# Fitting a nanobody to a UPF0033 domain

The site on this UPF0033 domain-containing protein from Alphaproteobacteria posed a mixed chemical problem. A largely nonpolar helical surface lay beside a strand bearing acidic side chains, so one nanobody had to accommodate both.

Target sequence: MTENHSENTLDLSGLLCPLPVLKARKRLEGMAPGAILKVIATDPMSAIDMPHFCNEQGHELLDQQQHGPALIFRIRRS

Starting nanobody: EVQLVESGGGLVKPGGSLRLSCAASGFTSSDPIDAWFRQAPGKEREFVSAILSGGTTAYADSVKGRFTISRDNAKNSLYLQMNSLRAEDTAVYYCARFELIREGGRIKQYAYWGQGTLVTVSS

The predicted pose of the binder on its target:
Amino acid sequence: MTENHSENTLDLSGLLCPLPVLKARKRLEGMAPGAILKVIATDPMSAIDMPHFCNEQGHELLDQQQHGPALIFRIRRS
Amino acid sequence: EVQLVESGGGLVKPGGSLRLSCAASGFTSSDPIDAWFRQAPGKEREFVSAILSGGTTAYADSVKGRFTISRDNAKNSLYLQMNSLRAEDTAVYYCARFELIREGGRIKQYAYWGQGTLVTVSS
């Protein structure tokens, strides 16, 4: 078990709606239930559609932060 | 009870302008995301514009430079100034508010929608 990669990171900077949600969905489908994905996005629309996606699919949005132009989401796969 | 009520829709000729208003009541959040969406007949609802938490504005490419979103917190009102209107802007326009609430160890998004106001752009 690798300690440095127990948290998956998906950097979607520069991508525009709908790509950030579509790519997060695909990555989460390949992860085990309970695993956590860190998503980085710069499209402002992600502030609306990423939380909506989590709620719609039953994933848990653990955290959402803004660091400059970037939005950072932590999503637990259901 | 929370409520969003749109007004200002109507019939306008191409090239004209309209200003939509959305009155919000019953909300207690200090930094929500407010947005406009629209739905043309036979199409899915699409994003138009938003004011995000912290005040950053966002626009769909199809409306950039023609539409301006604004918010007056003292009046609990959201506005959409629509200039240079085109036939493809014909739609029912919906005001929406998104609140992110921490509940235990997770964040839940709550979405609230108005009833819609019809904008028709026609000669």
């Amino acid at each position: 078990m690798t300690e440095n990669h127990s948290e998956n990171t998906l950097d979607l900077s520069g991508l525009l709606c709908p790509l950030p949600v579509l790519k997060a969905r695909k990555r989460l489908e390949g992860m085990a239930p309970g695993a956590i994905l860190k998503v980085i996005a710069t499209d402002p629309m992600s502030a609306i559609d990423m939380p909506h996606f989590c709620n719609e699919q039953g994933h848990e949005l653990l955290d959402q932060q803004q660091h400059g132009p970037a939005l950072i989401f932590r999503i637990r796969r259901s | 009870e929370v409520q969003l009520v749109e007004s200002g829709g109507g019939l306008v000729k191409p090239g004209g302008s309209l200003r939509l208003s959305c009155a919000a009541s019953g909300f207690t959040s200090s930094d929500p995301i407010d947005a406009w969406f629209r739905q043309a007949p036979g199409k899915e609802r699409e994003f138009v514009s938003a004011i995000l938490s912290g005040g950053t504005t966002a626009y769909a490419d199809s409306v950039k430079g023609r539409f301006t979103i604004s918010r007056d917190n003292a009046k609990n009102s959201l506005y959409l100034q629509m200039n240079s209107l085109r036939a493809e802007d014909t739609a029912v326009y919906y005001c929406a508010r998104f609140e992110l609430i921490r509940e235990g160890g997770r964040i839940k998004q709550y979405a609230y929608w108005g009833q819609g106001t019809l904008v028709t752009v026609s000669s």

Numbering is sequential along each chain, without an antibody scheme. All structures and binding outcomes were computational predictions, and none was measured. Each candidate was built from and compared with the parent, meaning the best design up to that point.

## L100Y and I107E

In the nanobody's CDR3, L100 rested on target P51, while I107 made a backbone hydrogen bond with target L61 and lay against L61, D63 and Q64. With L100Y and I107E, the candidate was expected to be a much weaker binder. No reliable binding pose emerged. Glutamate may have been repelled by target D63, though the tyrosine could also have contributed.

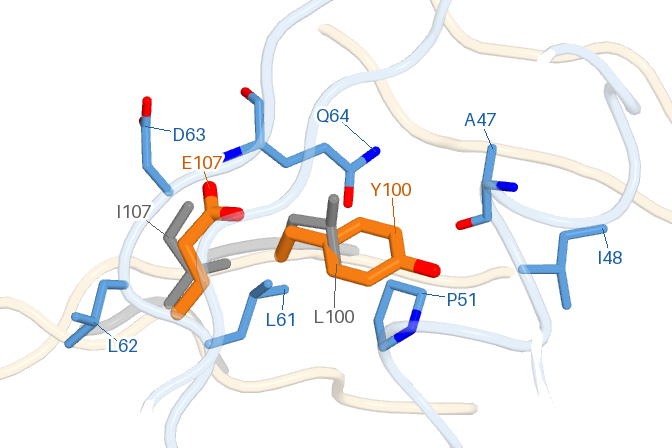
I107E and L100Y are overlaid on the parent's pose near target P51, L61 and D63, with old side chains gray, new ones orange and target residues blue. Dashes in these pictures mark polar contacts in a single prediction; the discussion ignores those that don't recur across predictions.

## F98R, R102E and I107L

F98R replaced a CDR3 ring touching target I48, R102E reversed a charge paired with target D63, and I107L reshaped the strand contact. A far weaker binder was predicted, with no dependable placement. Turning a salt bridge into a repulsion and putting charge against I48 were both plausible causes.

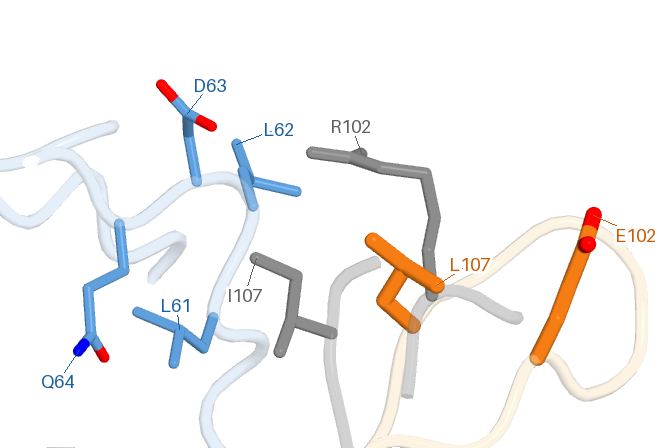
I107L and R102E are laid onto the parent's pose beside target L61 through Q64.

## F98P and R102Y

F98P and R102Y changed the same partners of target I48 and D63. This candidate was also expected to bind much more weakly, and its pose was uncertain. Proline may have distorted the loop, and tyrosine could not supply a salt bridge.

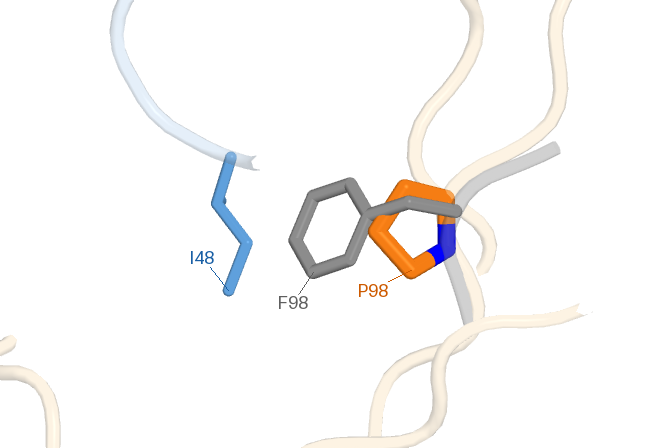
F98P is superimposed on the parent's pose near target I48.

## L52Y, L100M and R106N

L52Y enlarged a CDR2 residue lying against target P44 and A47, L100M altered the contact with P51, and R106N removed a charge paired with E60. Predicted binding fell steeply. Without a trustworthy pose, crowding by tyrosine and loss of the salt bridge remained only possibilities.

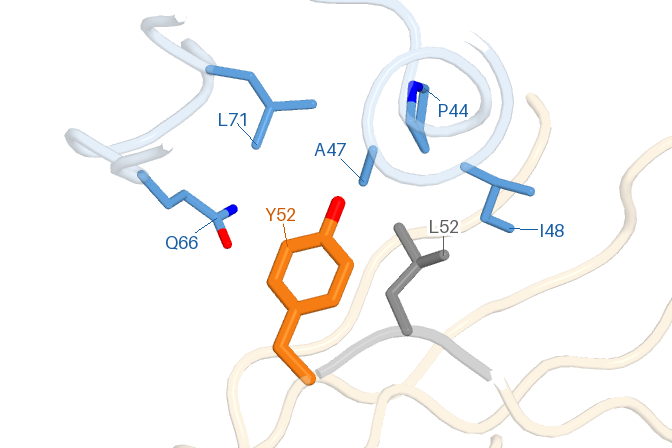
L52Y is shown with target P44, A47 and L71.

## R102S, R106F and I107T

R102S and R106F replaced the arginines paired with target D63 and E60, while I107T changed the residue alongside L61. The expected result was a much weaker binder. It found no convincing pose, perhaps because the loop had surrendered both positive charge and nonpolar surface.

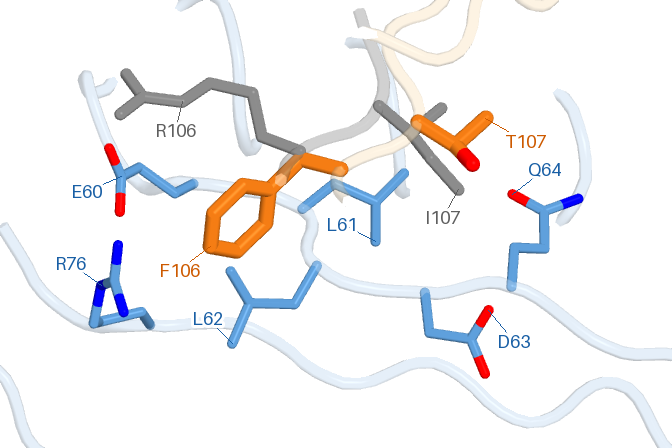
I107T and R106F are overlaid on the parent's pose along target E60 through Q64.

## L100I, R102K and I107R

L100I, R102K and I107R changed residues touching target P51, D63 and L61, respectively. Together they were predicted to weaken binding greatly, and no new contacts could be assigned. The first two changes were conservative, so either arginine suited position 107 poorly or exact side-chain shape mattered, or both.

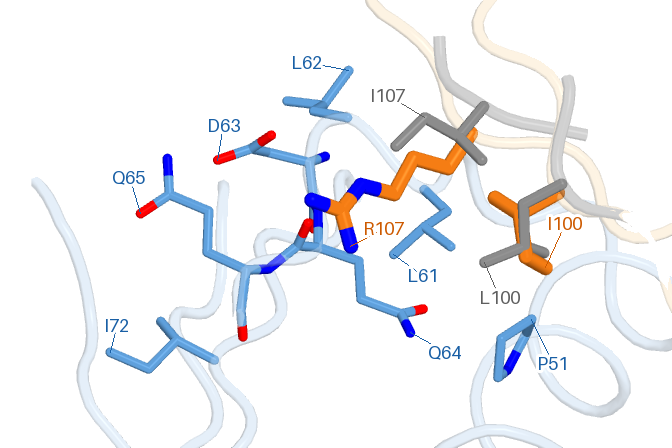
I107R and L100I are placed on the parent's pose near target P51, L61 and D63.

## L52I and F98W

L52I moved a branch point beside target P44 and A47, and F98W enlarged the ring against I48. The candidate was expected to be a far weaker binder. Its placement was unresolved although both residues stayed hydrophobic, suggesting that the helical surface was sensitive to shape.

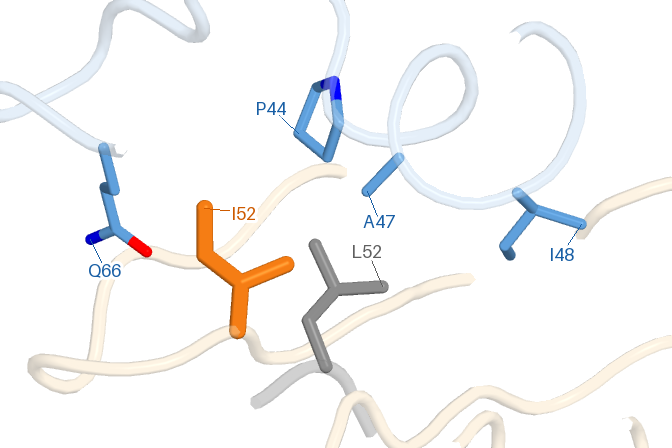
L52I appears beside target P44, A47 and I48.

## I33M, R106D and I107R

I33M changed a CDR1 residue touching target A47 and I48, while R106D and I107R replaced the partners of E60 and L61. Much weaker binding was again predicted. No credible pose resulted, but repulsion between the new aspartate and target E60 was a reasonable suspect.

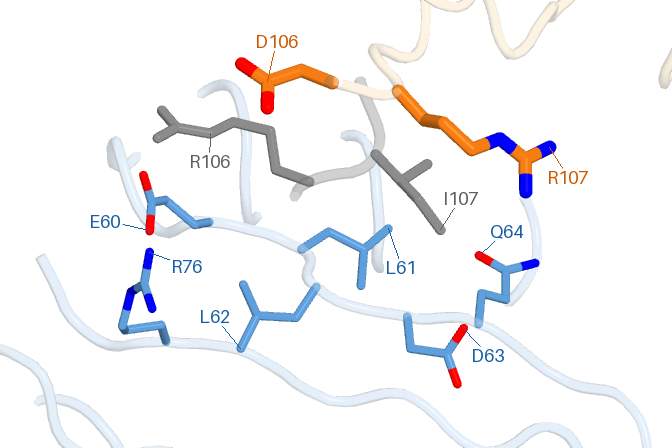
I107R and R106D are overlaid on the parent's pose near target E60, L61 and D63.

## R106K and I107T

R106K kept the positive charge facing target E60, and I107T put a smaller, polar residue where isoleucine had met the strand. This pair, too, was expected to make a much weaker binder. The pose was unreliable, possibly because threonine offered too little nonpolar surface, though lysine's effect could not be separated.

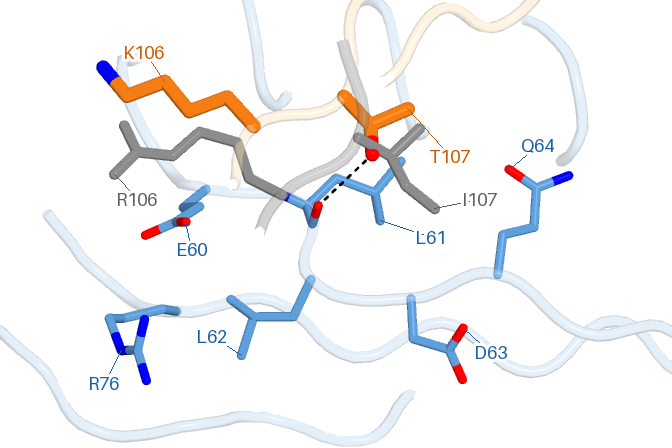
I107T and R106K are shown along target E60 through Q64.

## I33V and S53G

I33V shortened the side chain against target A47 and I48, and S53G removed one that only grazed Q66. Expected binding was about the same, so the starting design remained the parent. V33 kept only I48, while nanobody T56 and L100 gained contacts with target P44 and Q64, respectively. Small gains and losses may have cancelled.

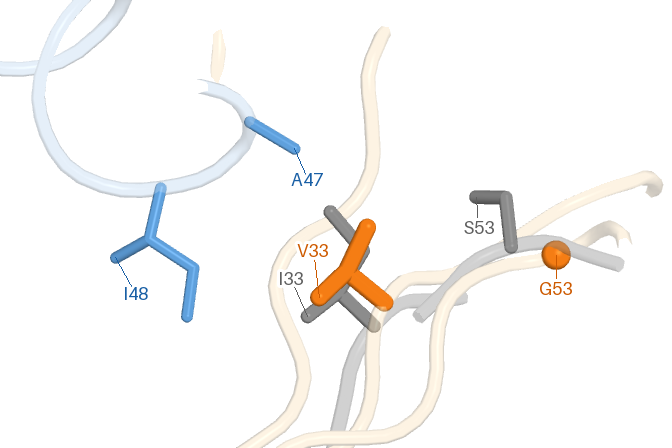
I33V and S53G appear with target A47 and I48.

## D31N, T56Y and G105R

D31N in CDR1 and T56Y in CDR2 changed residues without steady target contacts, and G105R replaced a CDR3 glycine that brushed target L62. The candidate was expected to be a stronger binder and became the parent.

Y56 lay against target G68 and P69. R105 formed a salt bridge with target E60, although near the like-charged R76, and N31 stayed unengaged. Nanobody L52 and L100 also reached target L71 and Q64, respectively. Broader packing and the added charge pair could each have helped.

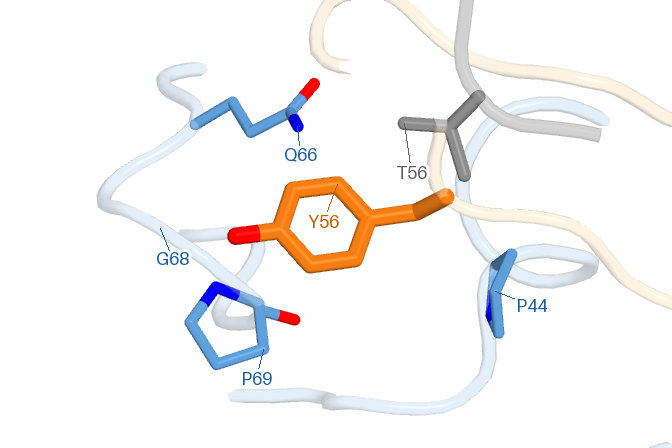
T56Y is shown with target P44, Q66, G68 and P69.

## S53E and Q109R

S53E added charge at the fringe near target Q66. Q109R replaced a CDR3 glutamine that hydrogen-bonded to the backbone of target I48 and touched P51. The prediction was for a far weaker binder, with no settled pose. Arginine may have been too long to preserve glutamine's fit against the helix.

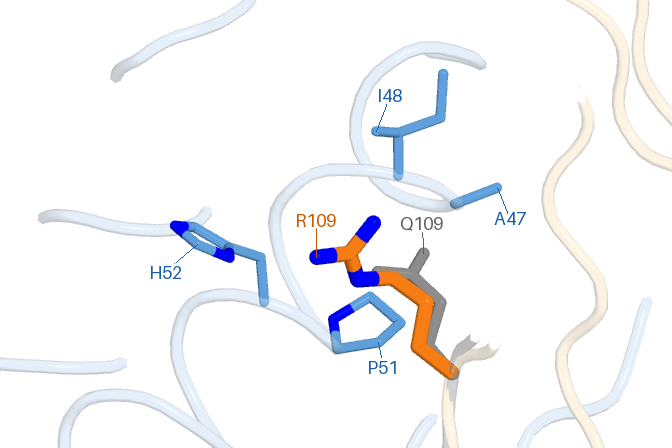
Q109R is laid onto the parent's pose near target I48, P51 and H52.

## G54T and I107M

G54T added a side chain at an unengaged CDR2 position, and I107M changed the residue then touching target L61, L62 and D63. A stronger binder was predicted, and both changes were carried forward.

T54 packed against target Q66 and hydrogen-bonded to it. M107 retained the backbone bond and the contacts with L61 and D63, while nanobody Y56 reached target P44 and L100 reached target L61. The Q66 bond offered an attractive explanation, but neither change was tested alone.

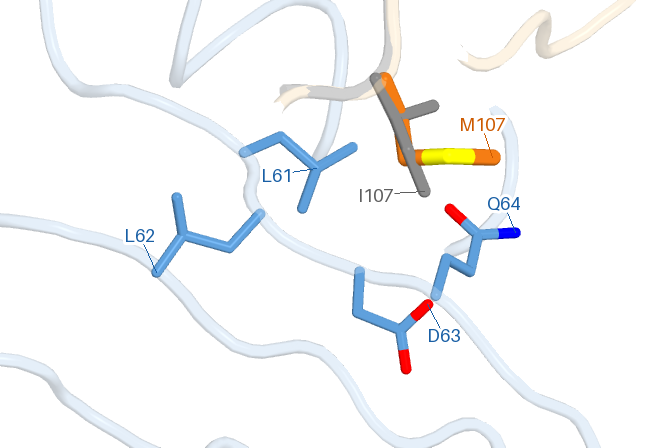
I107M appears beside target L61 through Q64.

## Y56N and R105N

Y56N removed the ring covering target P44, G68 and P69. R105N replaced an arginine that, in this parent, sat near target R76 without its E60 salt bridge. The candidate was expected to be a weaker binder. N56 only skimmed target Q66, N105 scarcely met L62, and nanobody T54 lost its hydrogen bond. Lost CDR2 contacts probably outweighed any relief of repulsion.

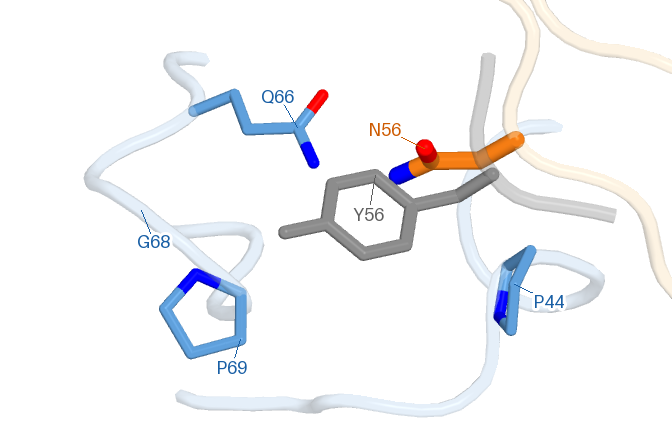
Y56N is shown near target P44, Q66, G68 and P69.

## Y56F, L100F and R102Y

Y56F removed the hydroxyl from that same ring, and L100F enlarged a residue nestled among target P51, L61 and Q64. R102Y replaced the arginine bonded to target D63 and the L62 backbone. Predicted binding dropped sharply, leaving no reliable pose. Losing arginine's bonds or overfilling position 100 could have been responsible.

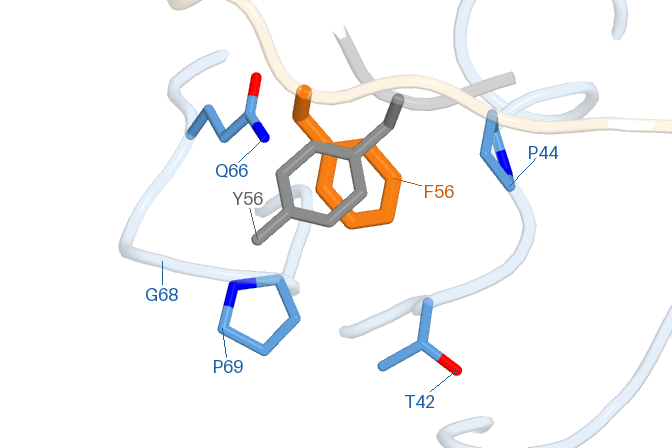
Y56F appears with target P44, G68 and P69.

## S30D and P32Y

S30D and P32Y changed CDR1 residues with no persistent target contact. A weaker binder was expected. Neither new residue engaged the target, yet nanobody L52 lost target A47 and Y56 lost P44. The effect was presumably indirect, perhaps through loop shape.

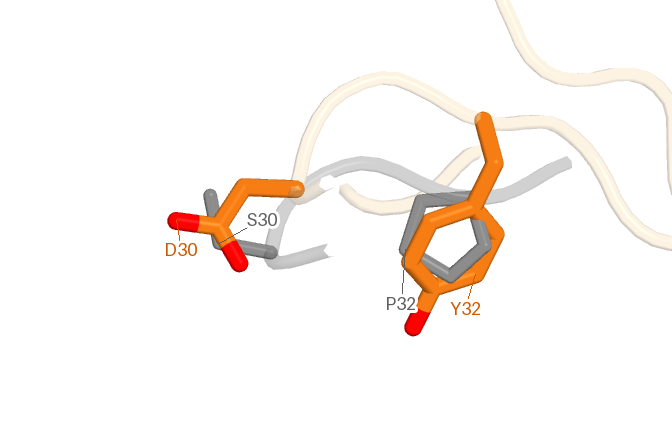
P32Y and S30D are shown with no target residue close enough to draw.

## I33T, Y56P and M107L

I33T changed the partner of target A47 and I48, Y56P replaced the ring over P44, G68 and P69, and M107L altered the contact with L61 and D63. This candidate was expected to be a stronger binder and took over as parent.

T33 kept I48 and P56 kept P44, while L107 preserved the backbone bond and added target Q64. Leucine may have fitted the strand better, or proline may have stiffened CDR2. Contacts alone did not explain the gain, since several disappeared.

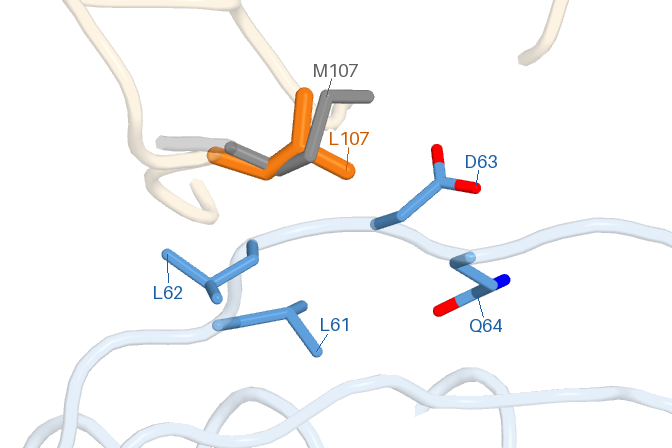
M107L is shown against target L61 through Q64.

## T57I and R102E

T57I changed a CDR2 residue that grazed target P44, and R102E reversed the charge of the arginine holding D63 and the L62 backbone. The prediction was a much weaker binder. Neither new residue made steady contact. Nanobody L107 gained target L62, but L52 lost target L71 and P56 lost P44. Charge reversal beside D63 was the likelier cause.

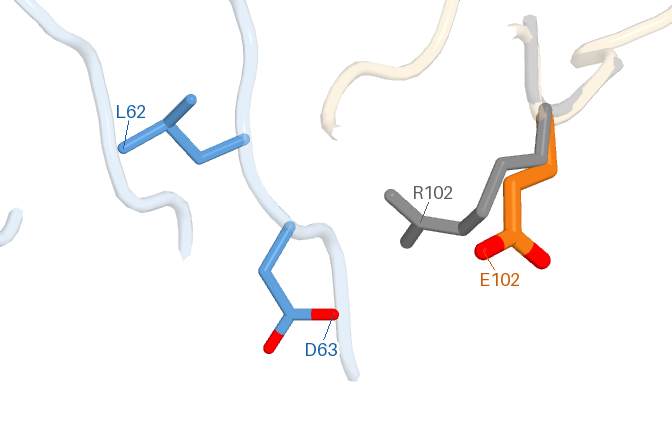
R102E appears near target L62 and D63.

## L52V and Q109S

L52V shortened the side chain touching target P44, A47 and L71, and Q109S shortened the one reaching P51 and the I48 backbone. Binding was expected to be weaker, and the parent stayed. V52 lost L71, while S109 traded glutamine's contacts for a backbone hydrogen bond with target N55. Both replacements probably lacked reach.

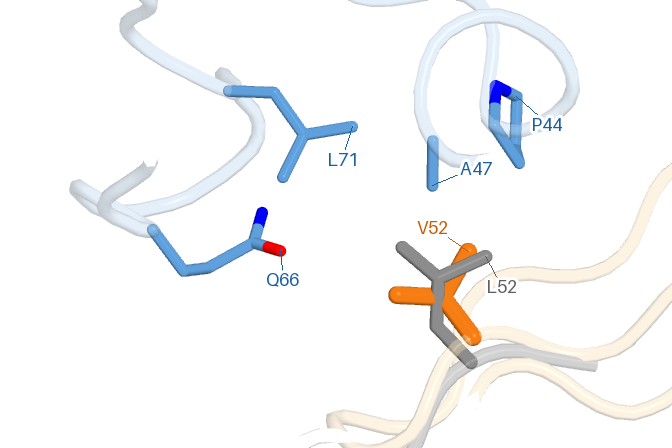
L52V is shown with target P44, A47 and L71.

## The resulting design and the target's preferences

The best design carried D31N, I33T, G54T, T56P, G105R and I107L, and was expected to be a far stronger binder than the start, with a confidently modelled interface.

Final sequence: EVQLVESGGGLVKPGGSLRLSCAASGFTSSNPTDAWFRQAPGKEREFVSAILSTGPTAYADSVKGRFTISRDNAKNSLYLQMNSLRAEDTAVYYCARFELIREGRRLKQYAYWGQGTLVTVSS

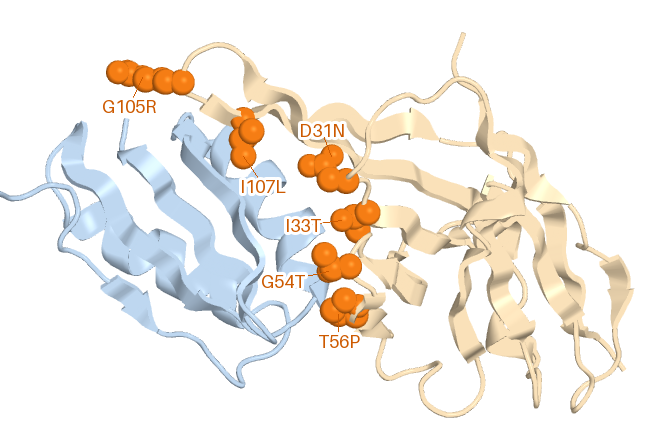
The final complex shows the target in pale blue, the nanobody in pale orange and the changed side chains as orange spheres.

On the target's helical surface, the predictions favored closely fitted nonpolar side chains: nanobody F47 on M45, L52 on P44 and A47, P56 and A58 on P44, F98 on I48, and L100 on P51. Nanobody Q109 added a hydrogen bond to the I48 backbone, while position 33 accommodated isoleucine, valine or threonine.

Along the target's strand, they favored nanobody R102 opposite D63, T54 beside Q66, and an aliphatic residue or methionine at 107, backbone-bonded to L61. Arginine near target E60 also appeared suitable, supplied in the end by nanobody R105.

The predictions disfavored acidic residues facing that strand, polar or charged residues at nanobody position 107, and every tested replacement of nanobody L52, F98, L100, R102 or Q109. Because changes always came in groups, these preferences remained inferences. Each predicted improvement kept those residues and included a change at CDR2 position 54 or 56.